# Nanobody substitutions against an Aminivibrio YgjP-like metallopeptidase domain-containing protein

Target sequence: MADFQDRLPPYGVEFSSRKTLQISVHPGGRVTVKAPMFLDRAAVDRAVEEKREWILKKLEYFRSVPAPVSRAPLGQGSPIPFLGKIYPLDIREGKRFDALIEGGTLRVTLRKGTEPQASLPGLLNRWYSLKAAEEFPLAMKRCLPMCSSFLKDEPPLRIRTMRSRWGSCTGKGVVTLNTLLVKASPDCIDYVLLHELCHTVHPDHGRGFYSLLESVLPEWKDRRKELRERAKDLLFV

Starting nanobody, numbered sequentially like the target: QVQLVESGGGLVQAGGSLRLSCAASGSISRIYTMGWYRQAPGKQRELVAAILNTGQTNYADSVKGRFTLSRDNAKNTVYLQMNSLKPEDTAVYYCNVISRNLYWGQGTQVTVSS

A model of the two together, with the target as the first chain:
């Protein structure tokens, strides 16, 4: 009889000259392994089994969030999420690359001779990064007063694009927010930030963490639910 | 209250350079972000460049590679080195500081003639 709890999916193994074994869990539930040449397959399989709980937790996370799928090519009218709203893409030709919200659309200017399919994803990713650099410090300004009872100093803020989480907090208190979070509503952005700020006191997700989170954001469960429901819209560009 | 003192604007020919500075004076708590916005007549104000309290920088595509933002934390001052200026860079440039409060400078005019 096979495993009664959960089965690991089939996983691909790539052997190379690397020194360490790396297990990756991708959106969509695909698991891949990069392994050193000095390991045989049986050793790789044992190492993967030792990480079963971690892999299954990652897979469960991605079941609640759709895999990054190939979308229809970006084009005129494509729906672009930003701050909890959808802006149709308005592609124009002009003298320089540019992107701005205007008249309920995201107006993107491309230089003459630019192929939109090649340029738009990169331009939009850079636009999101710029907007995150604008919006996340404002979220910090909104959220820090709510944390005054337990947080004396303003944490360092980092912004990075991440594949599997909306934010993190290091043991030294550096807060990182996922660039893609800027697509979500300000309320969802604040929820993620407050969650990470609570980690400055409670590094794990025990009762103390949730008691603290609830004290600063009683509606946190609603925000978590909203963010999970919107995750499929947030995983493309 | 905090006051932002901007300097370095002016008139320059296309292809030229300017260096803007913004010093935060007064009593200020830890600064989360310093940066520059610009607004041309009839246009929306847009973020040009920002630097986070980790040192991470972000630039608008229209200025990337030409403008460099730097920060002197000891002086609470941010600098914007603007090279290879173009007529479309003509705007009022505003310093922005986010700490526990949001502060804006009065603006400094940059005019790039063709």

All structures and binding outcomes described here were computed rather than measured.

## Tyr59→His

In the binder's CDR2, Tyr59 only grazed target Leu130. The substitution was predicted to leave affinity about unchanged and was not kept. Histidine made the same marginal contact, suggesting that little depended on which ring sat here.

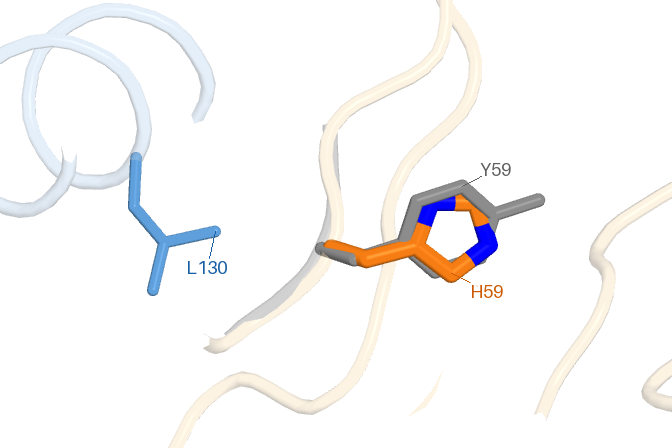
Tyr59→His beside target Leu130, with old side chains gray, new ones orange and target residues blue. These views use one predicted model apiece and draw its polar contacts as dashes; the text counts only contacts that most of the models share.

## Tyr32→Gln + Asn53→Lys + Arg100→Tyr

Tyr32 (CDR1) packed against target Met140, Lys141, Leu144 and Glu154. Asn53 (CDR2) hydrogen-bonded to the target backbone at Pro155 and Leu157, and Arg100 (CDR3) formed a salt bridge with target Glu154. Applied to the running best, these substitutions strongly disfavored predicted binding. No reliable pose emerged, and any of the three could have been responsible.

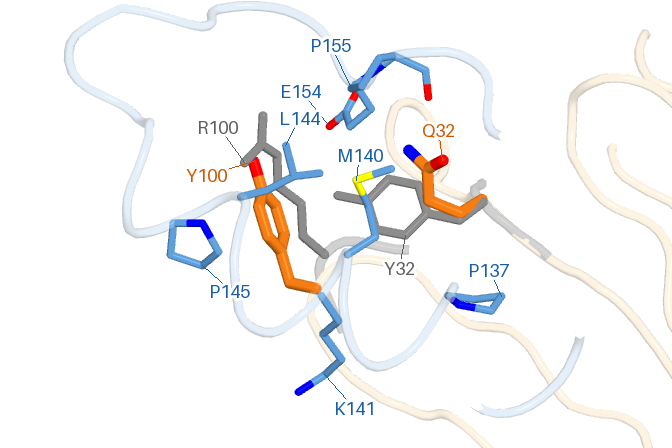
Tyr32→Gln + Arg100→Tyr, overlaid on the earlier pose near target Met140, Leu144 and Glu154.

## Arg30→His + Thr33→Ser + Arg100→Ser

In CDR1, Arg30 lay against target Glu154, the salt-bridge partner of Arg100, and Thr33 against target Pro137. This mutant was expected to bind far less avidly than the running best. Its placement was uncertain; removing both arginines beside an acidic residue may have contributed.

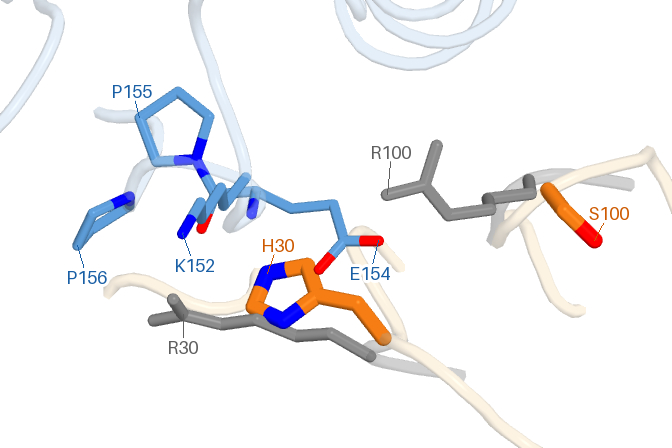
Arg30→His + Arg100→Ser, overlaid on the earlier pose near target Glu154.

## Thr54→Ala

Thr54 (CDR2) packed on target Pro156 and Leu157 and hydrogen-bonded to the latter's backbone. With alanine, predicted binding was better, and the mutant became the running best. Ala54 only brushed target Leu157 and Arg158, while framework Gln44 gained contact with target Leu100. The contacts did not explain the gain, although a smaller residue may have fitted more easily against this strand.

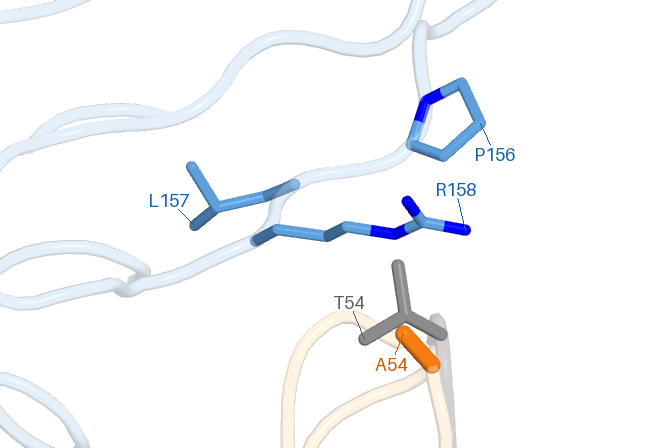
Thr54→Ala beside target Pro156, Leu157 and Arg158.

## Tyr32→Phe + Ile98→Tyr

Tyr32 now rested on target Pro137, Met140, Leu144 and Glu154, and Ile98 (CDR3) on target Pro137 and Leu138. Predicted affinity worsened sharply, with no dependable pose. Either the missing hydroxyl at position 32 or crowding by the ring at 98 might have been the cause.

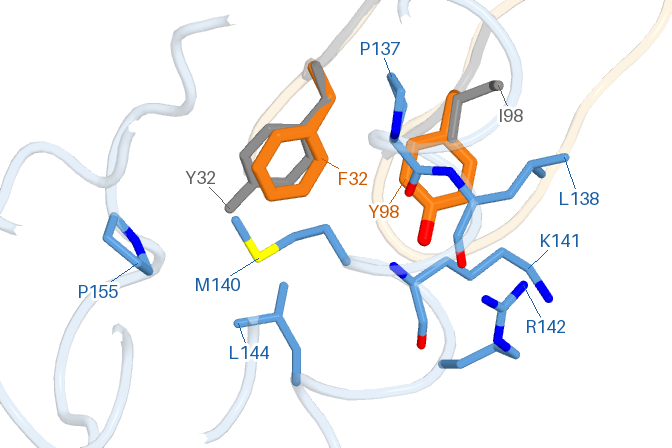
Tyr32→Phe + Ile98→Tyr, overlaid on the earlier pose near target Pro137, Leu138 and Met140.

## Arg30→His + Tyr32→Arg + Arg100→Gly

Arg30 contacted target Glu154 and Tyr32 covered the patch around target Met140, whereas Arg100 now only skimmed target Lys141 and Pro145. The prediction flagged a large affinity loss and left the binder's position unresolved. Arginine plausibly suited the largely nonpolar patch poorly, though its effect was not isolated.

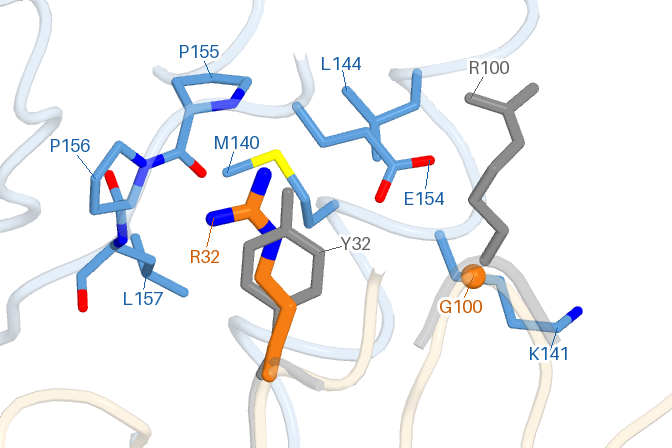
Tyr32→Arg + Arg100→Gly, overlaid on the earlier pose near target Met140, Leu144 and Glu154.

## Ser29→Gln + Asn53→Gln + Ile98→Val

Ser29 (CDR1) had no stable target contact, Asn53 lightly touched target Pro156 and Leu157, and Ile98 packed on target Pro137 and Leu138. Together, the substitutions heavily disfavored modelled binding. No convincing complex formed, perhaps because valine covered less of the helix or glutamine fitted the loop badly.

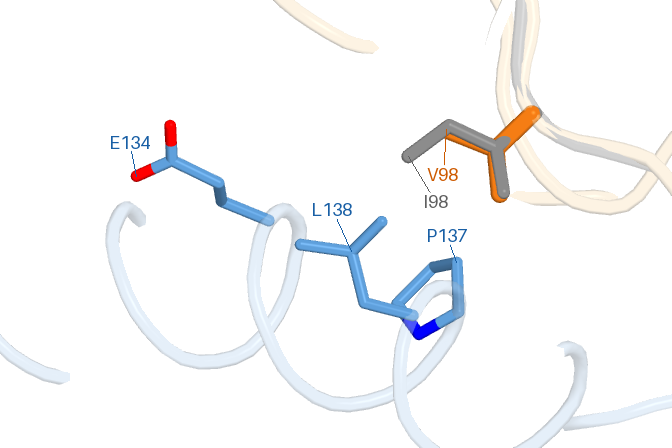
Ile98→Val, overlaid on the earlier pose near target Pro137 and Leu138.

## Asn101→Asp

Asn101 (CDR3) made only glancing contact with target Lys141. The mutant was predicted to bind much less avidly than the running best and could not be placed reliably. The contacts offered no explanation, since an acid near lysine would ordinarily seem favorable.

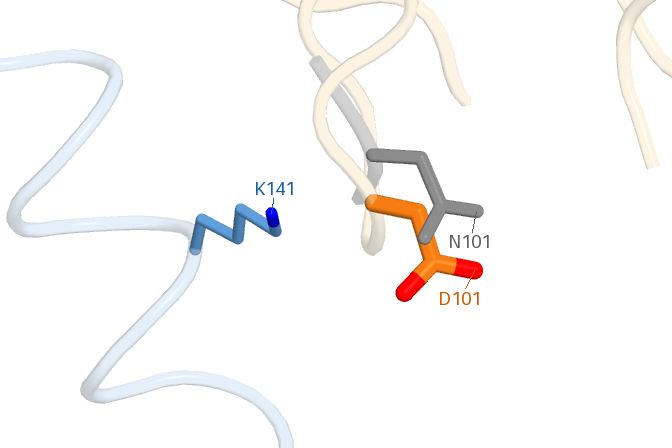
Asn101→Asp beside target Lys141.

## Ala54→Tyr

Ala54 sat in slight contact with target Leu157 and Arg158. With tyrosine, computed binding was far worse, and no trustworthy pose remained. Taken with the gain from shortening threonine, this suggested little room at position 54.

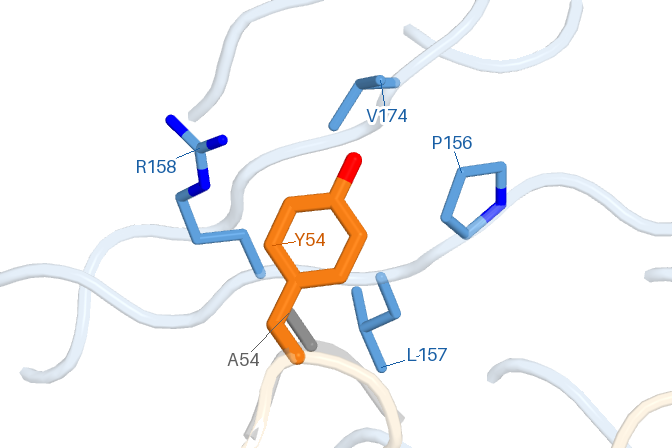
Ala54→Tyr near target Pro156, Leu157, Arg158 and Val174.

## Arg30→Tyr + Asn53→Ser + Leu102→Trp

Arg30 leaned on target Glu154, Asn53 grazed target Pro156 and Leu157, and Leu102 (CDR3) packed on target Lys141. Predicted affinity fell steeply. The pose was undetermined, so the bulk of the new rings could not be separated from the shortening at position 53.

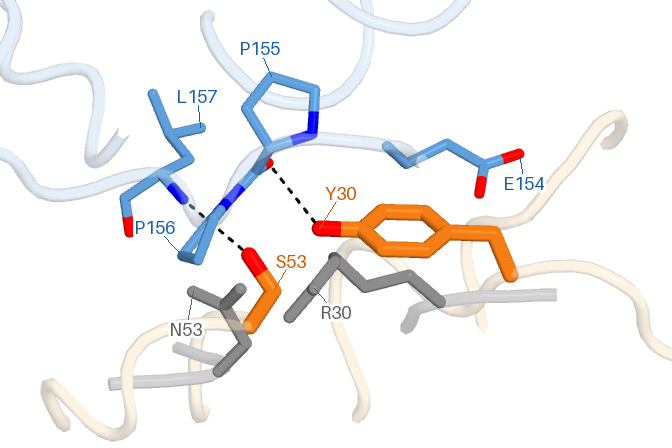
Arg30→Tyr + Asn53→Ser beside target Glu154 to Leu157.

## Thr33→Phe + Asn58→Ile + Arg100→Leu

Thr33 contacted target Pro137, Asn58 (CDR2) contacted target Ala133, and Arg100 lay at the fringe of target Lys141 and Pro145. The prediction indicated an affinity gain, making this mutant the running best.

Phe33 spanned target Ala133 and Pro137, and Ile58 spanned target Leu130 and Ala133, while Leu100 remained peripheral. Binder Ile31 gained a backbone hydrogen bond to target Glu154, though Leu102 lost its packing on target Lys141. Fuller coverage of the nonpolar helix face was a likely reason, but no single substitution could be credited.

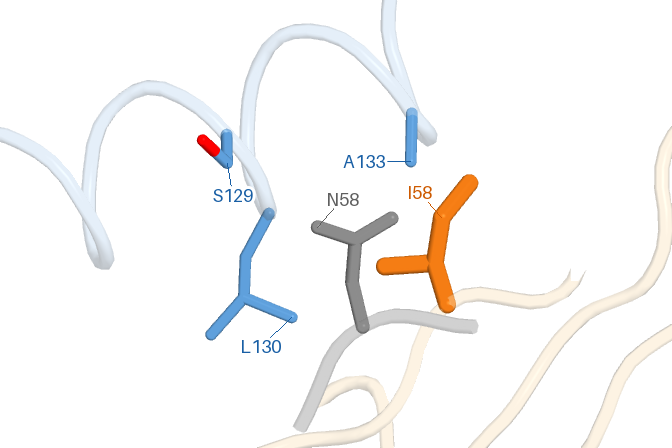
Asn58→Ile beside target Ser129, Leu130 and Ala133.

## Tyr32→Ile + Ala54→Asp

Tyr32 packed on target Met140, Leu144 and Glu154, and Ala54 now on target Pro156 and Arg158. Applied to the running best, the pair strongly disfavored predicted binding and yielded no reliable pose. Isoleucine may have lacked the ring's reach, or aspartate may have crowded the strand.

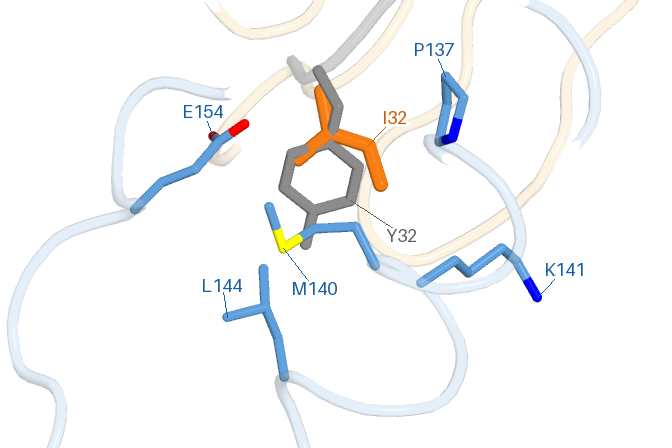
Tyr32→Ile, overlaid on the earlier pose near target Met140, Leu144 and Glu154.

## Ala54→Gly + Gln56→Tyr + Leu102→Asp

Ala54 rested on target Pro156 and Arg158, Gln56 (CDR2) hydrogen-bonded to the backbone of target Ile159, and Leu102 skimmed target Lys141. The mutant was expected to bind about as well as the running best, which was retained.

The Gly54 backbone hydrogen-bonded to target Leu157 and Arg158, Tyr56 packed on target Ile159, and Asp102 only brushed target Leu138 and Lys141. These gains may have been offset by the lost hydrogen bonds of binder Gln56 and Ile31.

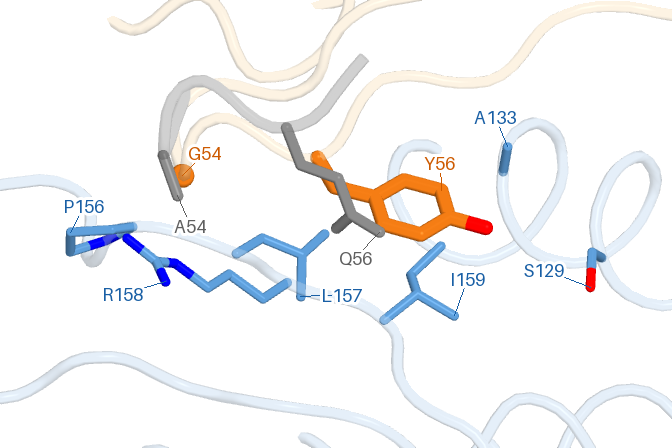
Ala54→Gly + Gln56→Tyr beside target Pro156 to Ile159.

## Leu100→Ile

Binder Leu100 lightly touched target Lys141 and Pro145. With isoleucine, predicted binding was essentially unaffected, and leucine stayed. Ile100 grazed only target Lys141, consistent with an edge position that tolerated either isomer.

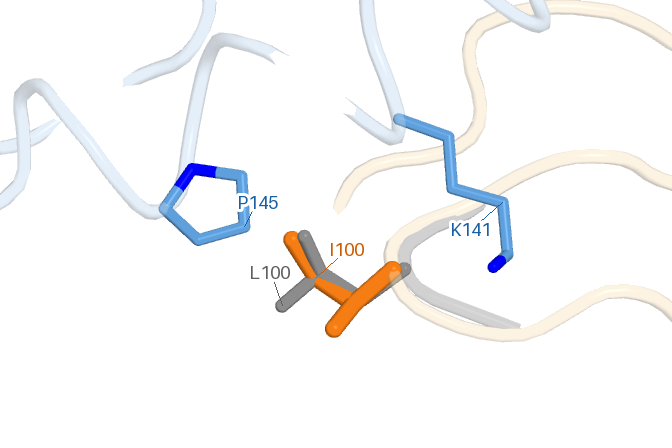
Leu100→Ile beside target Lys141 and Pro145.

## Tyr32→Val + Ala54→Tyr + Leu100→Tyr

Tyr32 covered target Met140, Leu144 and Glu154, Ala54 met target Pro156 and Arg158, and Leu100 bordered target Lys141 and Pro145. Modelled affinity worsened greatly, with no credible pose. Tyr54 had already been damaging alone and might have sufficed here.

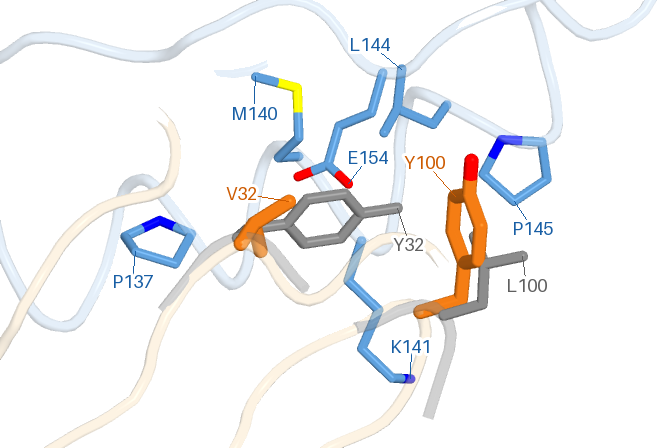
Tyr32→Val + Leu100→Tyr, overlaid on the earlier pose near target Met140, Lys141 and Leu144.

## Gln56→Lys + Tyr59→Phe

Gln56 bonded to the backbone of target Ile159, and Tyr59 grazed target Leu130. The prediction flagged a large affinity loss and gave no settled pose. Because position 59 had tolerated histidine, lysine was the likelier cause, possibly through repulsion by target Arg158 and Arg160.

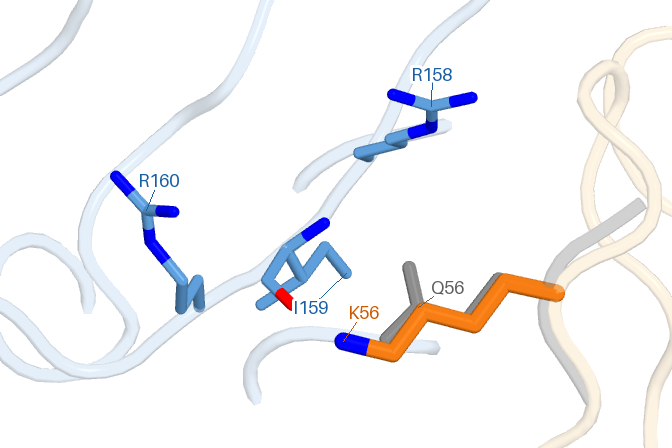
Gln56→Lys, overlaid on the earlier pose near target Arg158, Ile159 and Arg160.

## Ile58→Val + Leu102→Glu

Ile58 packed on target Leu130 and Ala133, while Leu102 scarcely reached target Lys141. The pair favored predicted binding and was carried forward.

Val58 preserved both contacts, and Glu102 packed against target Lys141 and formed a salt bridge with it. Binder Arg30 gained a hydrogen bond to the backbone of target Glu154 and packing on target Pro155 and Pro156, while Ile31 and Asn53 lost contacts with that loop. The salt bridge, which the shorter aspartate had not made, plausibly helped, although neither substitution was tested alone.

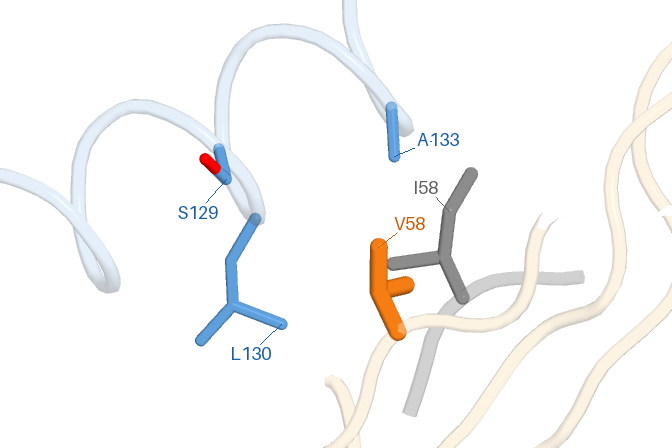
Ile58→Val beside target Ser129, Leu130 and Ala133.

## The resulting design

The best design overall differed from the start by Thr33→Phe + Thr54→Ala + Asn58→Val + Arg100→Leu + Leu102→Glu. It was predicted to bind far better, with a confidently modelled interface.

Final sequence: QVQLVESGGGLVQAGGSLRLSCAASGSISRIYFMGWYRQAPGKQRELVAAILNAGQTVYADSVKGRFTLSRDNAKNTVYLQMNSLKPEDTAVYYCNVISLNEYWGQGTQVTVSS

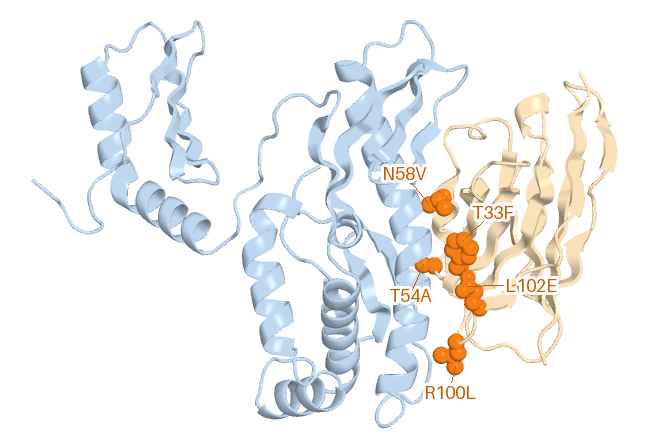
The final complex, with target pale blue, binder pale orange and side chains differing from the start as orange spheres.

## What the predictions favored

The predictions favored nonpolar coverage of the target helix from Leu130 to Leu144, supplied by binder Phe33, Leu47, Leu52, Val58, Ile98 and an aliphatic residue at 100. Binder Tyr32 packed around target Met140 and hydrogen-bonded to the backbone of target Pro155. Every mutant replacing Tyr32, Arg30, Asn53 or Ile98 fared far worse, though always with accompanying substitutions.

Along the target's loop and strand from Glu154 to Ile159, the favored binder offered hydrogen bonds to the backbone from Arg30, Asn53 and Gln56, with a small residue at 54. Elsewhere, binder Glu102 paired with target Lys141, and framework Asp61, Tyr37 and Gln44 engaged target Arg126, Glu134 and the Ile101 backbone, respectively.

The clearest changes to avoid were tyrosine at binder position 54 and aspartate at 101, each predicted to be severely harmful alone. Lysine at 56 was also suspect, on less direct evidence.